The target was a bacterial transcriptional regulator of the HxlR family, a group of DNA-binding proteins.

Target sequence: MRKDTRSNCPINLSLEIFGDRWTLLVLRDVIFGGARHFRELLASPERISSNVLADRLATLVDHGLLTKADDPSHKQKVTYNLTEQAIQLVPVLAQLNVWGTRHLPVTDVHAARAEVLAVGGPPLWEVFMDELRETHLGPRARRQPAPSGPTVAARMQAACAAALDRVPGTAPSGQDHESQPAST

Its binding site ran across several helices and their neighbouring loops, mixing charged side chains with nonpolar patches. Against it lay a 63-residue minibinder with two helices.

Starting binder: MSEKEIFALKKIRHQMKGILNLLEDFDAEGPDDPEEVKRNRRAMMRALRVNIARIERILKRAQ

A model of the two together, with the target as the first chain:
């Protein structure tokens, strides 16, 4: 006889952590958006409230997806870092982006960035996870030597920049070159 | 521009600013990084600043 039928499914157990929209959006901003501080996360255009954000960050720390580090320079600035457990969400978010891009009305700029990971597939996801390991866990957390050439993060930003060129009125105005577009 | 396109540009700008802040922290903390690593990081910081400024101009004109 099953005494606890509500929690055995791995998807259901994952929803105990991610079962609201804000939790994955916070993780998205940390993983893809480089955000590590409360004020950066609060500035999201989706307008998460400060009370909800504080609660979600506390939950992510409690579940071992984020760590908190105090700034030793005596700023009241807490730094949040991904754990290895959270970095392992990259393949999950990459597949969610693929599904969303194919079935939902995603703008060209978001689609261009998402496509970098989609085209690169699992080998590129491993490279990106190593970039996050170095950023959040330190250089000794890398599992493979850094490849030569631009980082995956840089490639995603170049894809965004190239997509901006197709938005009317966004052509460069004669200043320095925008970030390198996706080449080859 | 549609309101959906405006919101998407605001989201991309937000993420670019987050990455720029991250790279600025790394640049300050890693003076001993290899020169090629520092050069590439600074090139990306410059590109992010340019593209953030582009998006800000687009959003201003969309008002």

The binder's first helix made most of the contacts, running from target T107 and V109 past P45 and G33 to R36 and T135. Its second helix rested on the target's stretch from A153 to T170. All structures and changes in binding here were computed, not measured. Each mutant was made from the best design so far, the incumbent, and compared with it. Replacements always refer to binder residues.

With D25->E, binding was expected to increase greatly over the starting design. The aspartate, on the first helix, had only grazed target H37. Glutamate packed against that histidine, hydrogen-bonded to it, and formed salt bridges with target R36 and K77. Both side chains carry the same charge, so the likely difference was reach: one extra methylene brought the carboxylate within range of a basic patch. This mutant became the incumbent.

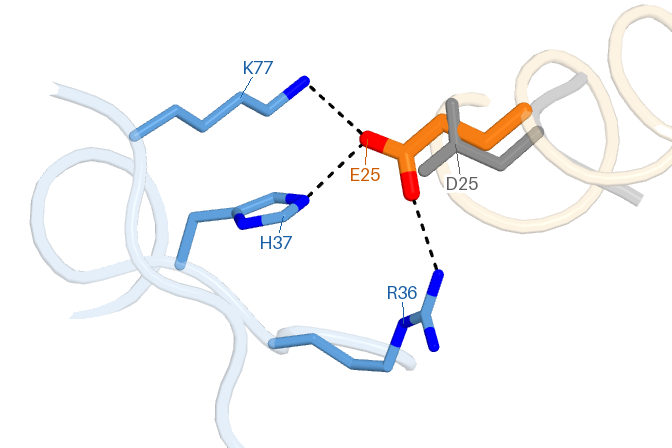
D25->E beside target R36, H37 and K77, with the old side chain in gray, the new one in orange and target residues in blue. Only one of the repeated predictions is pictured each time, with dashes for its possible hydrogen bonds; the text goes by what most predictions agree on, which may be fewer bonds.

Carrying K4->Y and F7->R, the binder was predicted to bind far worse than the incumbent. Near the start of the first helix, K4 had rested on target T107, and F7 on target P45 and E46. The mutant could not be placed on the target with confidence, leaving its contacts unknown. Aromatic rings often pack well against proline, so losing F7 may have mattered, but either replacement could have been responsible.

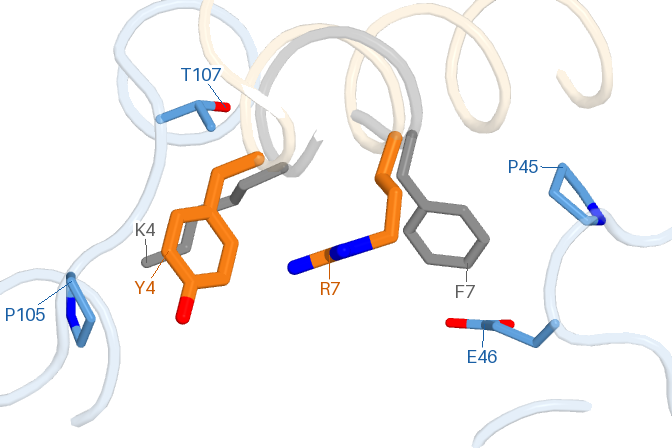
K4->Y and F7->R overlaid on the earlier design's pose, with target P45, E46, P105 and T107.

With K4->L and R61->Q installed, the design was modelled as a far inferior binder. The pair removed the lysine beside target T107 and a second-helix arginine that had hydrogen-bonded to the backbone of target G169. No reliable bound arrangement emerged. Two long, positive side chains had gone at once, and their effects could not be separated.

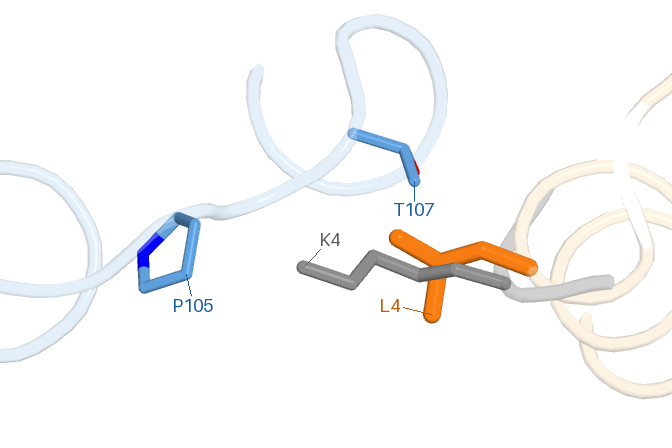
K4->L beside target P105 and T107.

Once M44->E was introduced, the predicted interaction strengthened. This second-helix methionine had touched target A153, A154 and Q157, whereas glutamate touched only A154. Elsewhere, binder M1 gained contact with target V167, and binder R54 gained a hydrogen bond to the backbone of target A161. The local contacts did not explain the improvement, though those distant adjustments may have contributed. E44 joined E25 in the incumbent.

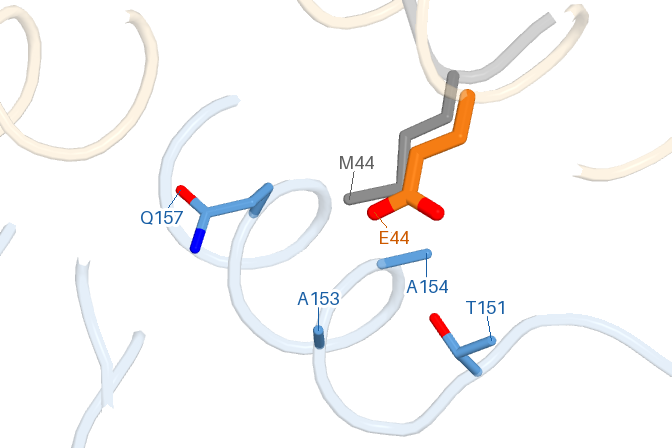
M44->E with target T151, A153, A154 and Q157.

The prediction for E29->D with E44->F: probably a worse binder. Position 29, on the first helix, had no lasting target contact with either residue. Phenylalanine at 44 reached target A153, A154 and Q157, as methionine had, so broader packing there did not guarantee a better design. Binder E25 picked up a salt bridge with target K77 in this model, but binder D33 came close to the like-charged target E134. Binder M1 also left target V167, and binder H14 lost its hydrogen bond to the backbone of target S44.

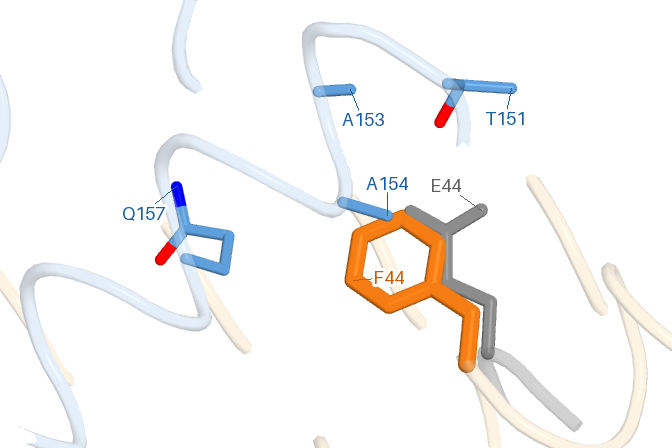
E44->F with target T151, A153, A154 and Q157.

For E44->Q, binding was expected to decrease relative to the incumbent. Glutamine is about the size of glutamate and still touched target A154. Binder R54 traded its hydrogen bond from the backbone of target A161 to that of T170, the M1 contact disappeared, and E25 again bridged to target K77. Since glutamate also outranked methionine, its negative charge probably mattered, although no charged partner was evident. E44 stayed.

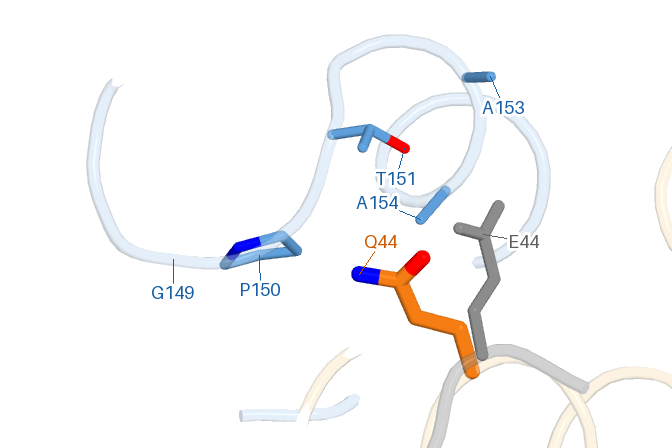
E44->Q with target G149, P150, T151, A153 and A154.

Carrying L9->W and G18->L, the binder bound far worse in the prediction. On the first helix, L9 had packed against target V109, while G18 had just brushed target G33, G34 and E40. Neither new side chain held a steady contact. The binder shifted, and its K11 lost packing against target E46 and H110. Glycine lets a helix approach a surface closely, so leucine may have lacked room, but the bulky tryptophan could also have caused the shift.

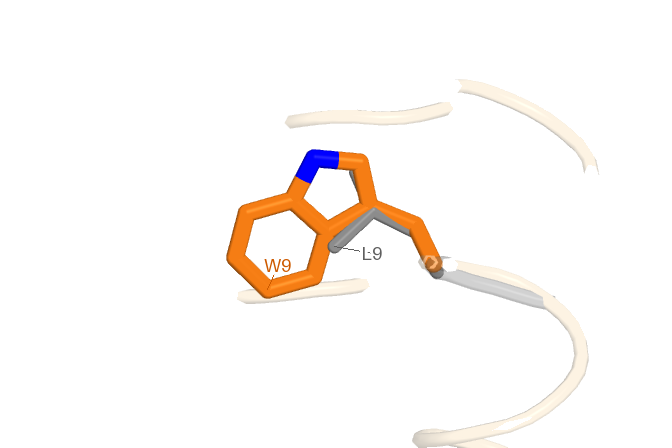
L9->W, with the old binder overlaid on the new pose and no target residue near enough to draw.

With H14->Y and I19->L installed, the design was predicted to be a superior binder. In the middle of the first helix, tyrosine kept histidine's packing against target A43, S44 and P45 and its hydrogen bond to the backbone of target E40. It gave up a hydrogen bond to the S44 backbone but added packing against target D29 and E40. Leucine at 19 matched isoleucine, touching target G33 and Q157 and keeping a backbone-to-backbone hydrogen bond with G33. The larger ring was a plausible source of the gain, though it was not tested alone. Both replacements were carried forward.

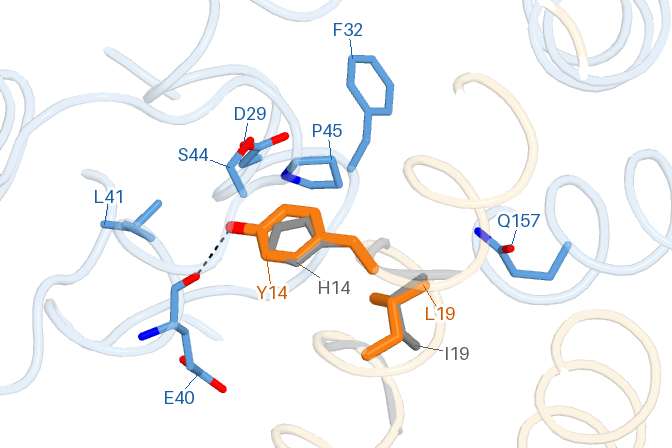
H14->Y and I19->L among target D29, F32, E40, L41, S44, P45 and Q157.

Once Q15->N and R61->M were introduced, the modelled interaction weakened. Asparagine still touched target G33 but lacked glutamine's hydrogen bond to target R113, presumably because it is one methylene shorter. Position 61 merely exchanged glancing contacts with target A171 and P172 for one with G169. Binder K11 also lost packing against target E46. The missing hydrogen bond was the more obvious suspect, but the pair left that unproven.

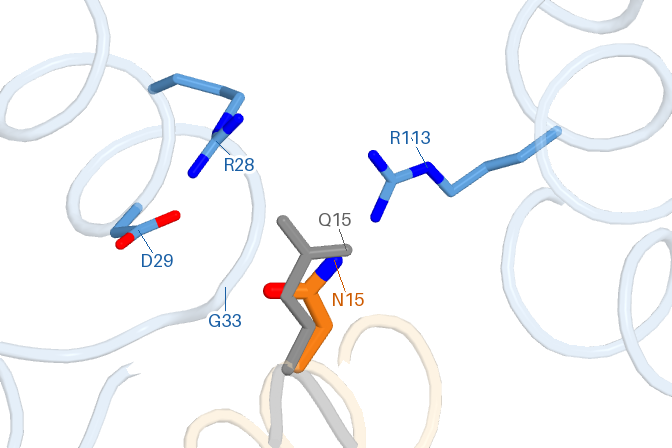
Q15->N with target R28, D29, G33 and R113.

I12->T was predicted to be a roughly neutral change, and the incumbent stayed. This first-helix isoleucine sat among target V109, H110 and C160. Threonine kept V109 and C160 and lost H110, which binder A8 now touched. Both side chains branch at the beta carbon, right next to the backbone, and that shared shape may have mattered more than threonine's polarity.

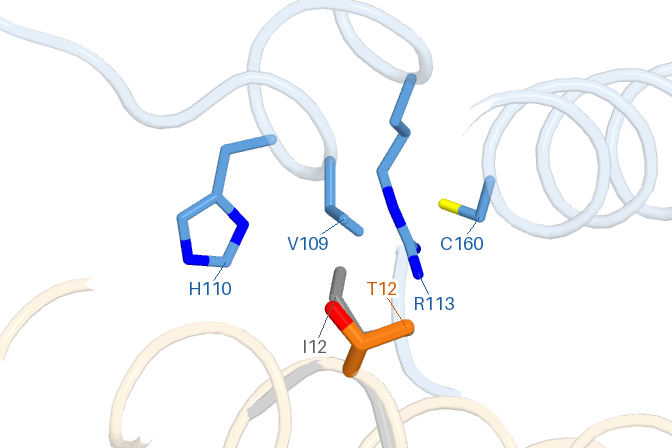
I12->T among target V109, H110, R113 and C160.

With I12->R and I58->T, binding was expected to fall far below the incumbent's. I58, on the second helix, had only skimmed target L164, while I12 had been tucked against target V109, H110 and C160. The mutant had no dependable pose to inspect. A long, charged arginine seemed a poor match for that largely nonpolar spot, though a cost from T58 could not be excluded.

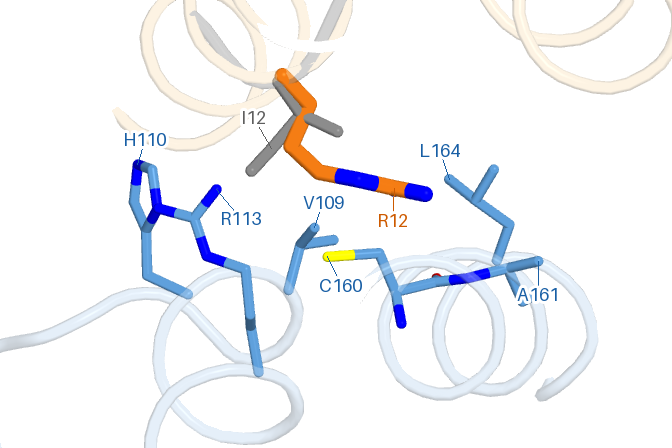
I12->R overlaid on the earlier design's pose, with target V109, H110, R113, C160, A161 and L164.

Carrying I12->H alone, the binder was computed to bind far worse. Histidine touched target V109 and C160 and lost H110, while binder K4 came away from target T107. Threonine had made the same local contacts without a penalty, so losing H110 was not a sufficient explanation. More likely, the wide, polar ring fitted badly in a space suited to a compact, branched side chain.

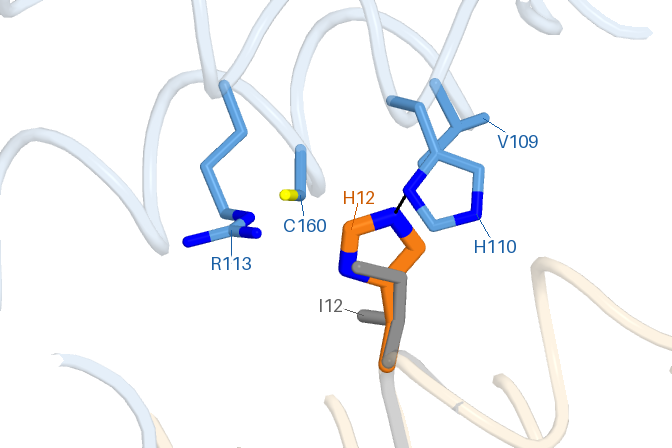
I12->H among target V109, H110, R113 and C160.

With K4->E and Y14->V installed, the prediction was for a far inferior binder. No trustworthy pose was found. Valine is probably too small to cover the surface that tyrosine had spanned across target D29, E40, A43, S44 and P45. However, the mutant also reversed the charge beside target T107, so the loss could not be assigned to position 14 alone.

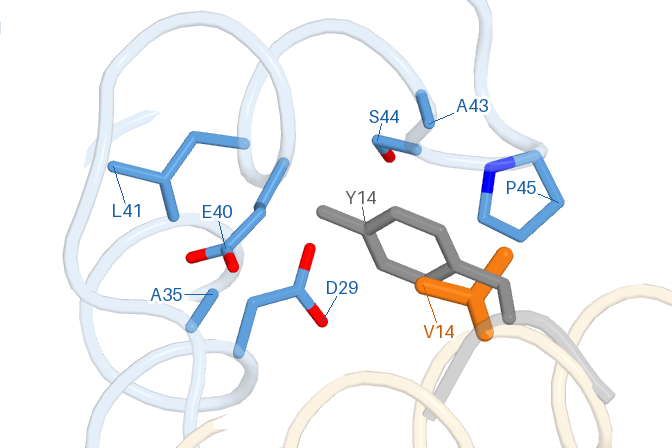
Y14->V with target D29, A35, E40, L41, A43, S44 and P45.

Once M16->V was introduced, the predicted interaction weakened sharply. Methionine had extended from the first helix to target Q157. Valine made no consistent target contact, and binder K4 lost target T107 as well. The short side chain probably could not span the gap, and valine's lower preference for helices may have added to the cost. A residue with modest-looking contacts could evidently still matter a great deal.

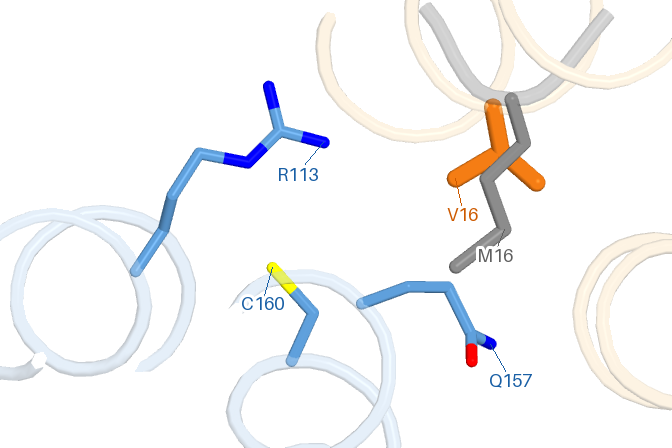
M16->V with target R113, Q157 and C160.

The forecast for R54->F: probably a far worse binder. This second-helix arginine had done two jobs, packing against target L164 and forming a salt bridge with target D165. Phenylalanine could in principle pack against a leucine, but it has no charge to offer an aspartate. The lost salt bridge was the natural inference, although the mutant's placement was too uncertain to show what the ring did.

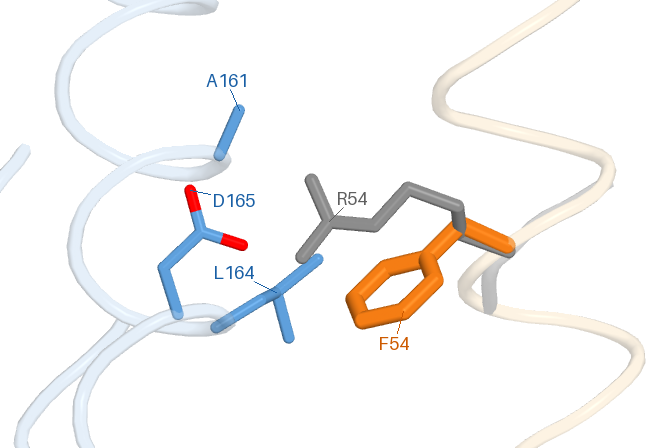
R54->F overlaid on the earlier design's pose, with target A161, L164 and D165.

For K11->T, binding was expected to stay level with the incumbent. The first-helix lysine had touched target P45, E46 and H110 and formed a salt bridge with E46, but it also lay near the positive target R28. Threonine kept only the H110 contact. Giving up an attraction and relieving a repulsion may have roughly cancelled, a reminder to judge a salt bridge by its surroundings. K11 was retained.

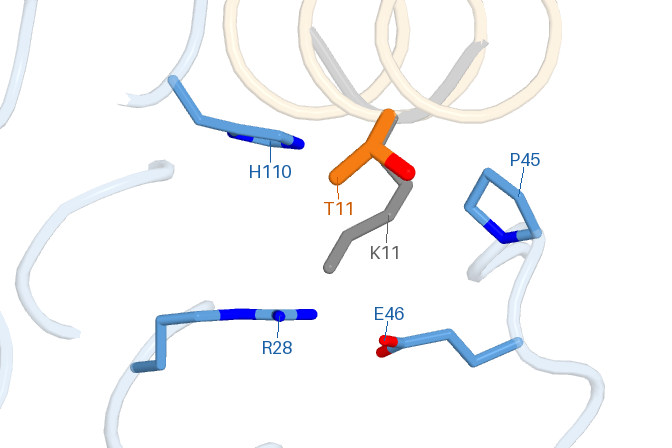
K11->T with target R28, P45, E46 and H110.

Carrying K4->H and L19->I, the binder was predicted to bind much like the incumbent, and neither replacement was kept. Histidine rested on target T107 as lysine had. Isoleucine preserved the packing against target G33 and Q157, along with the backbone hydrogen bond to G33. This hinted that tyrosine had supplied the earlier gain from H14->Y and I19->L, although H4 could have masked a difference at position 19.

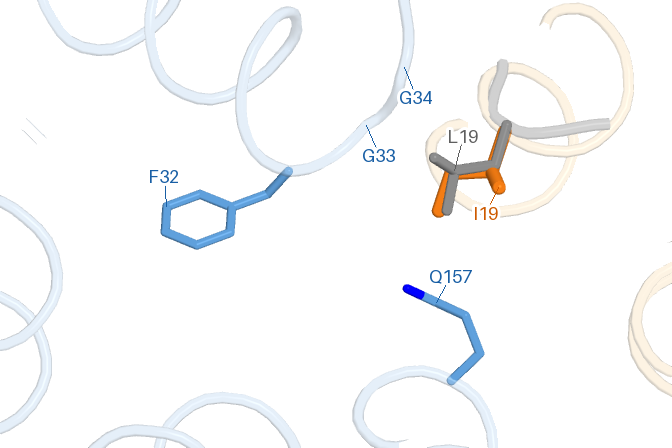
L19->I with target F32, G33, G34 and Q157.

With I12->V installed, the design was modelled as an equivalent binder, so I12 stayed. Valine kept target V109 and C160 and let go of H110, just as threonine had. The two have nearly the same shape but differ in polarity, which supported the idea that this position mainly needed a compact, beta-branched side chain.

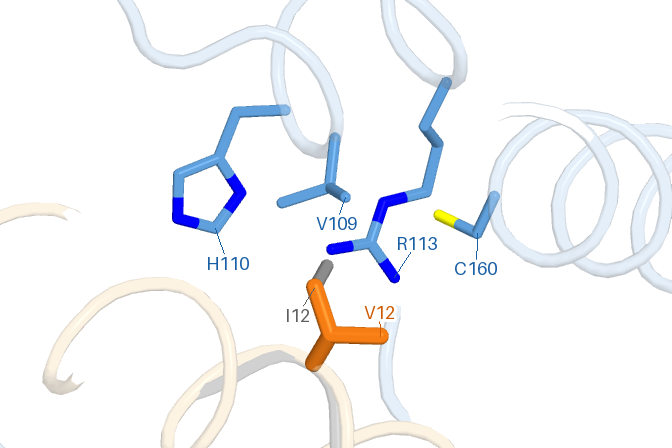
I12->V among target V109, H110, R113 and C160.

The best design overall carried D25->E, M44->E, H14->Y and I19->L. It was predicted to bind far better than the start, with a confidently modelled interface.

Final binder: MSEKEIFALKKIRYQMKGLLNLLEEFDAEGPDDPEEVKRNRRAEMRALRVNIARIERILKRAQ

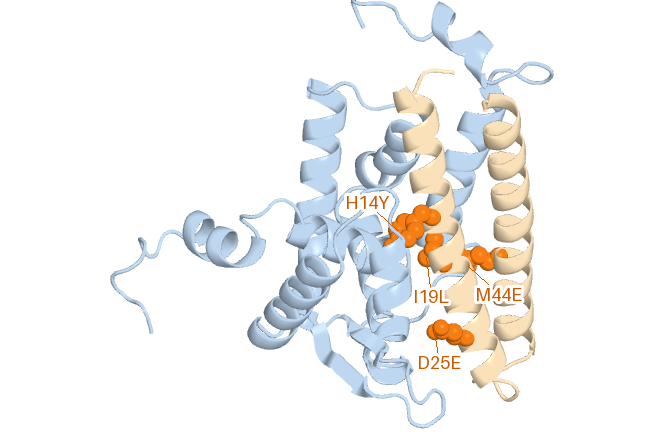
The whole final complex, with the target in pale blue, the binder in pale orange and the side chains that differ from the start as orange spheres.

For this target, the predictions favored a first helix whose side chains had enough reach. The clearest cases were glutamate at binder position 25, meeting target R36, H37 and K77, and methionine at 16, meeting target Q157. Paired replacements gave more tentative support to tyrosine at 14, spread over target E40 and P45, and glutamine at 15, bonded to target R113. Position 12 suited isoleucine, valine or threonine against target V109 and C160. On the second helix, the predictions favored arginine at 54 beside target L164 and D165, and glutamate at 44 for reasons the contacts left unclear. There was some freedom at 11, which accepted threonine, and apparently at 19, which took leucine or isoleucine.

The predictions argued against shortening the side chain at binder position 16 or 25, putting histidine at 12, neutralizing 44, or trading the charge at 54 for an aromatic ring. Arginine at 7 or 12, added bulk at 9 and 18, and tyrosine, leucine or glutamate at 4 also deserved caution, though each was seen only alongside another replacement.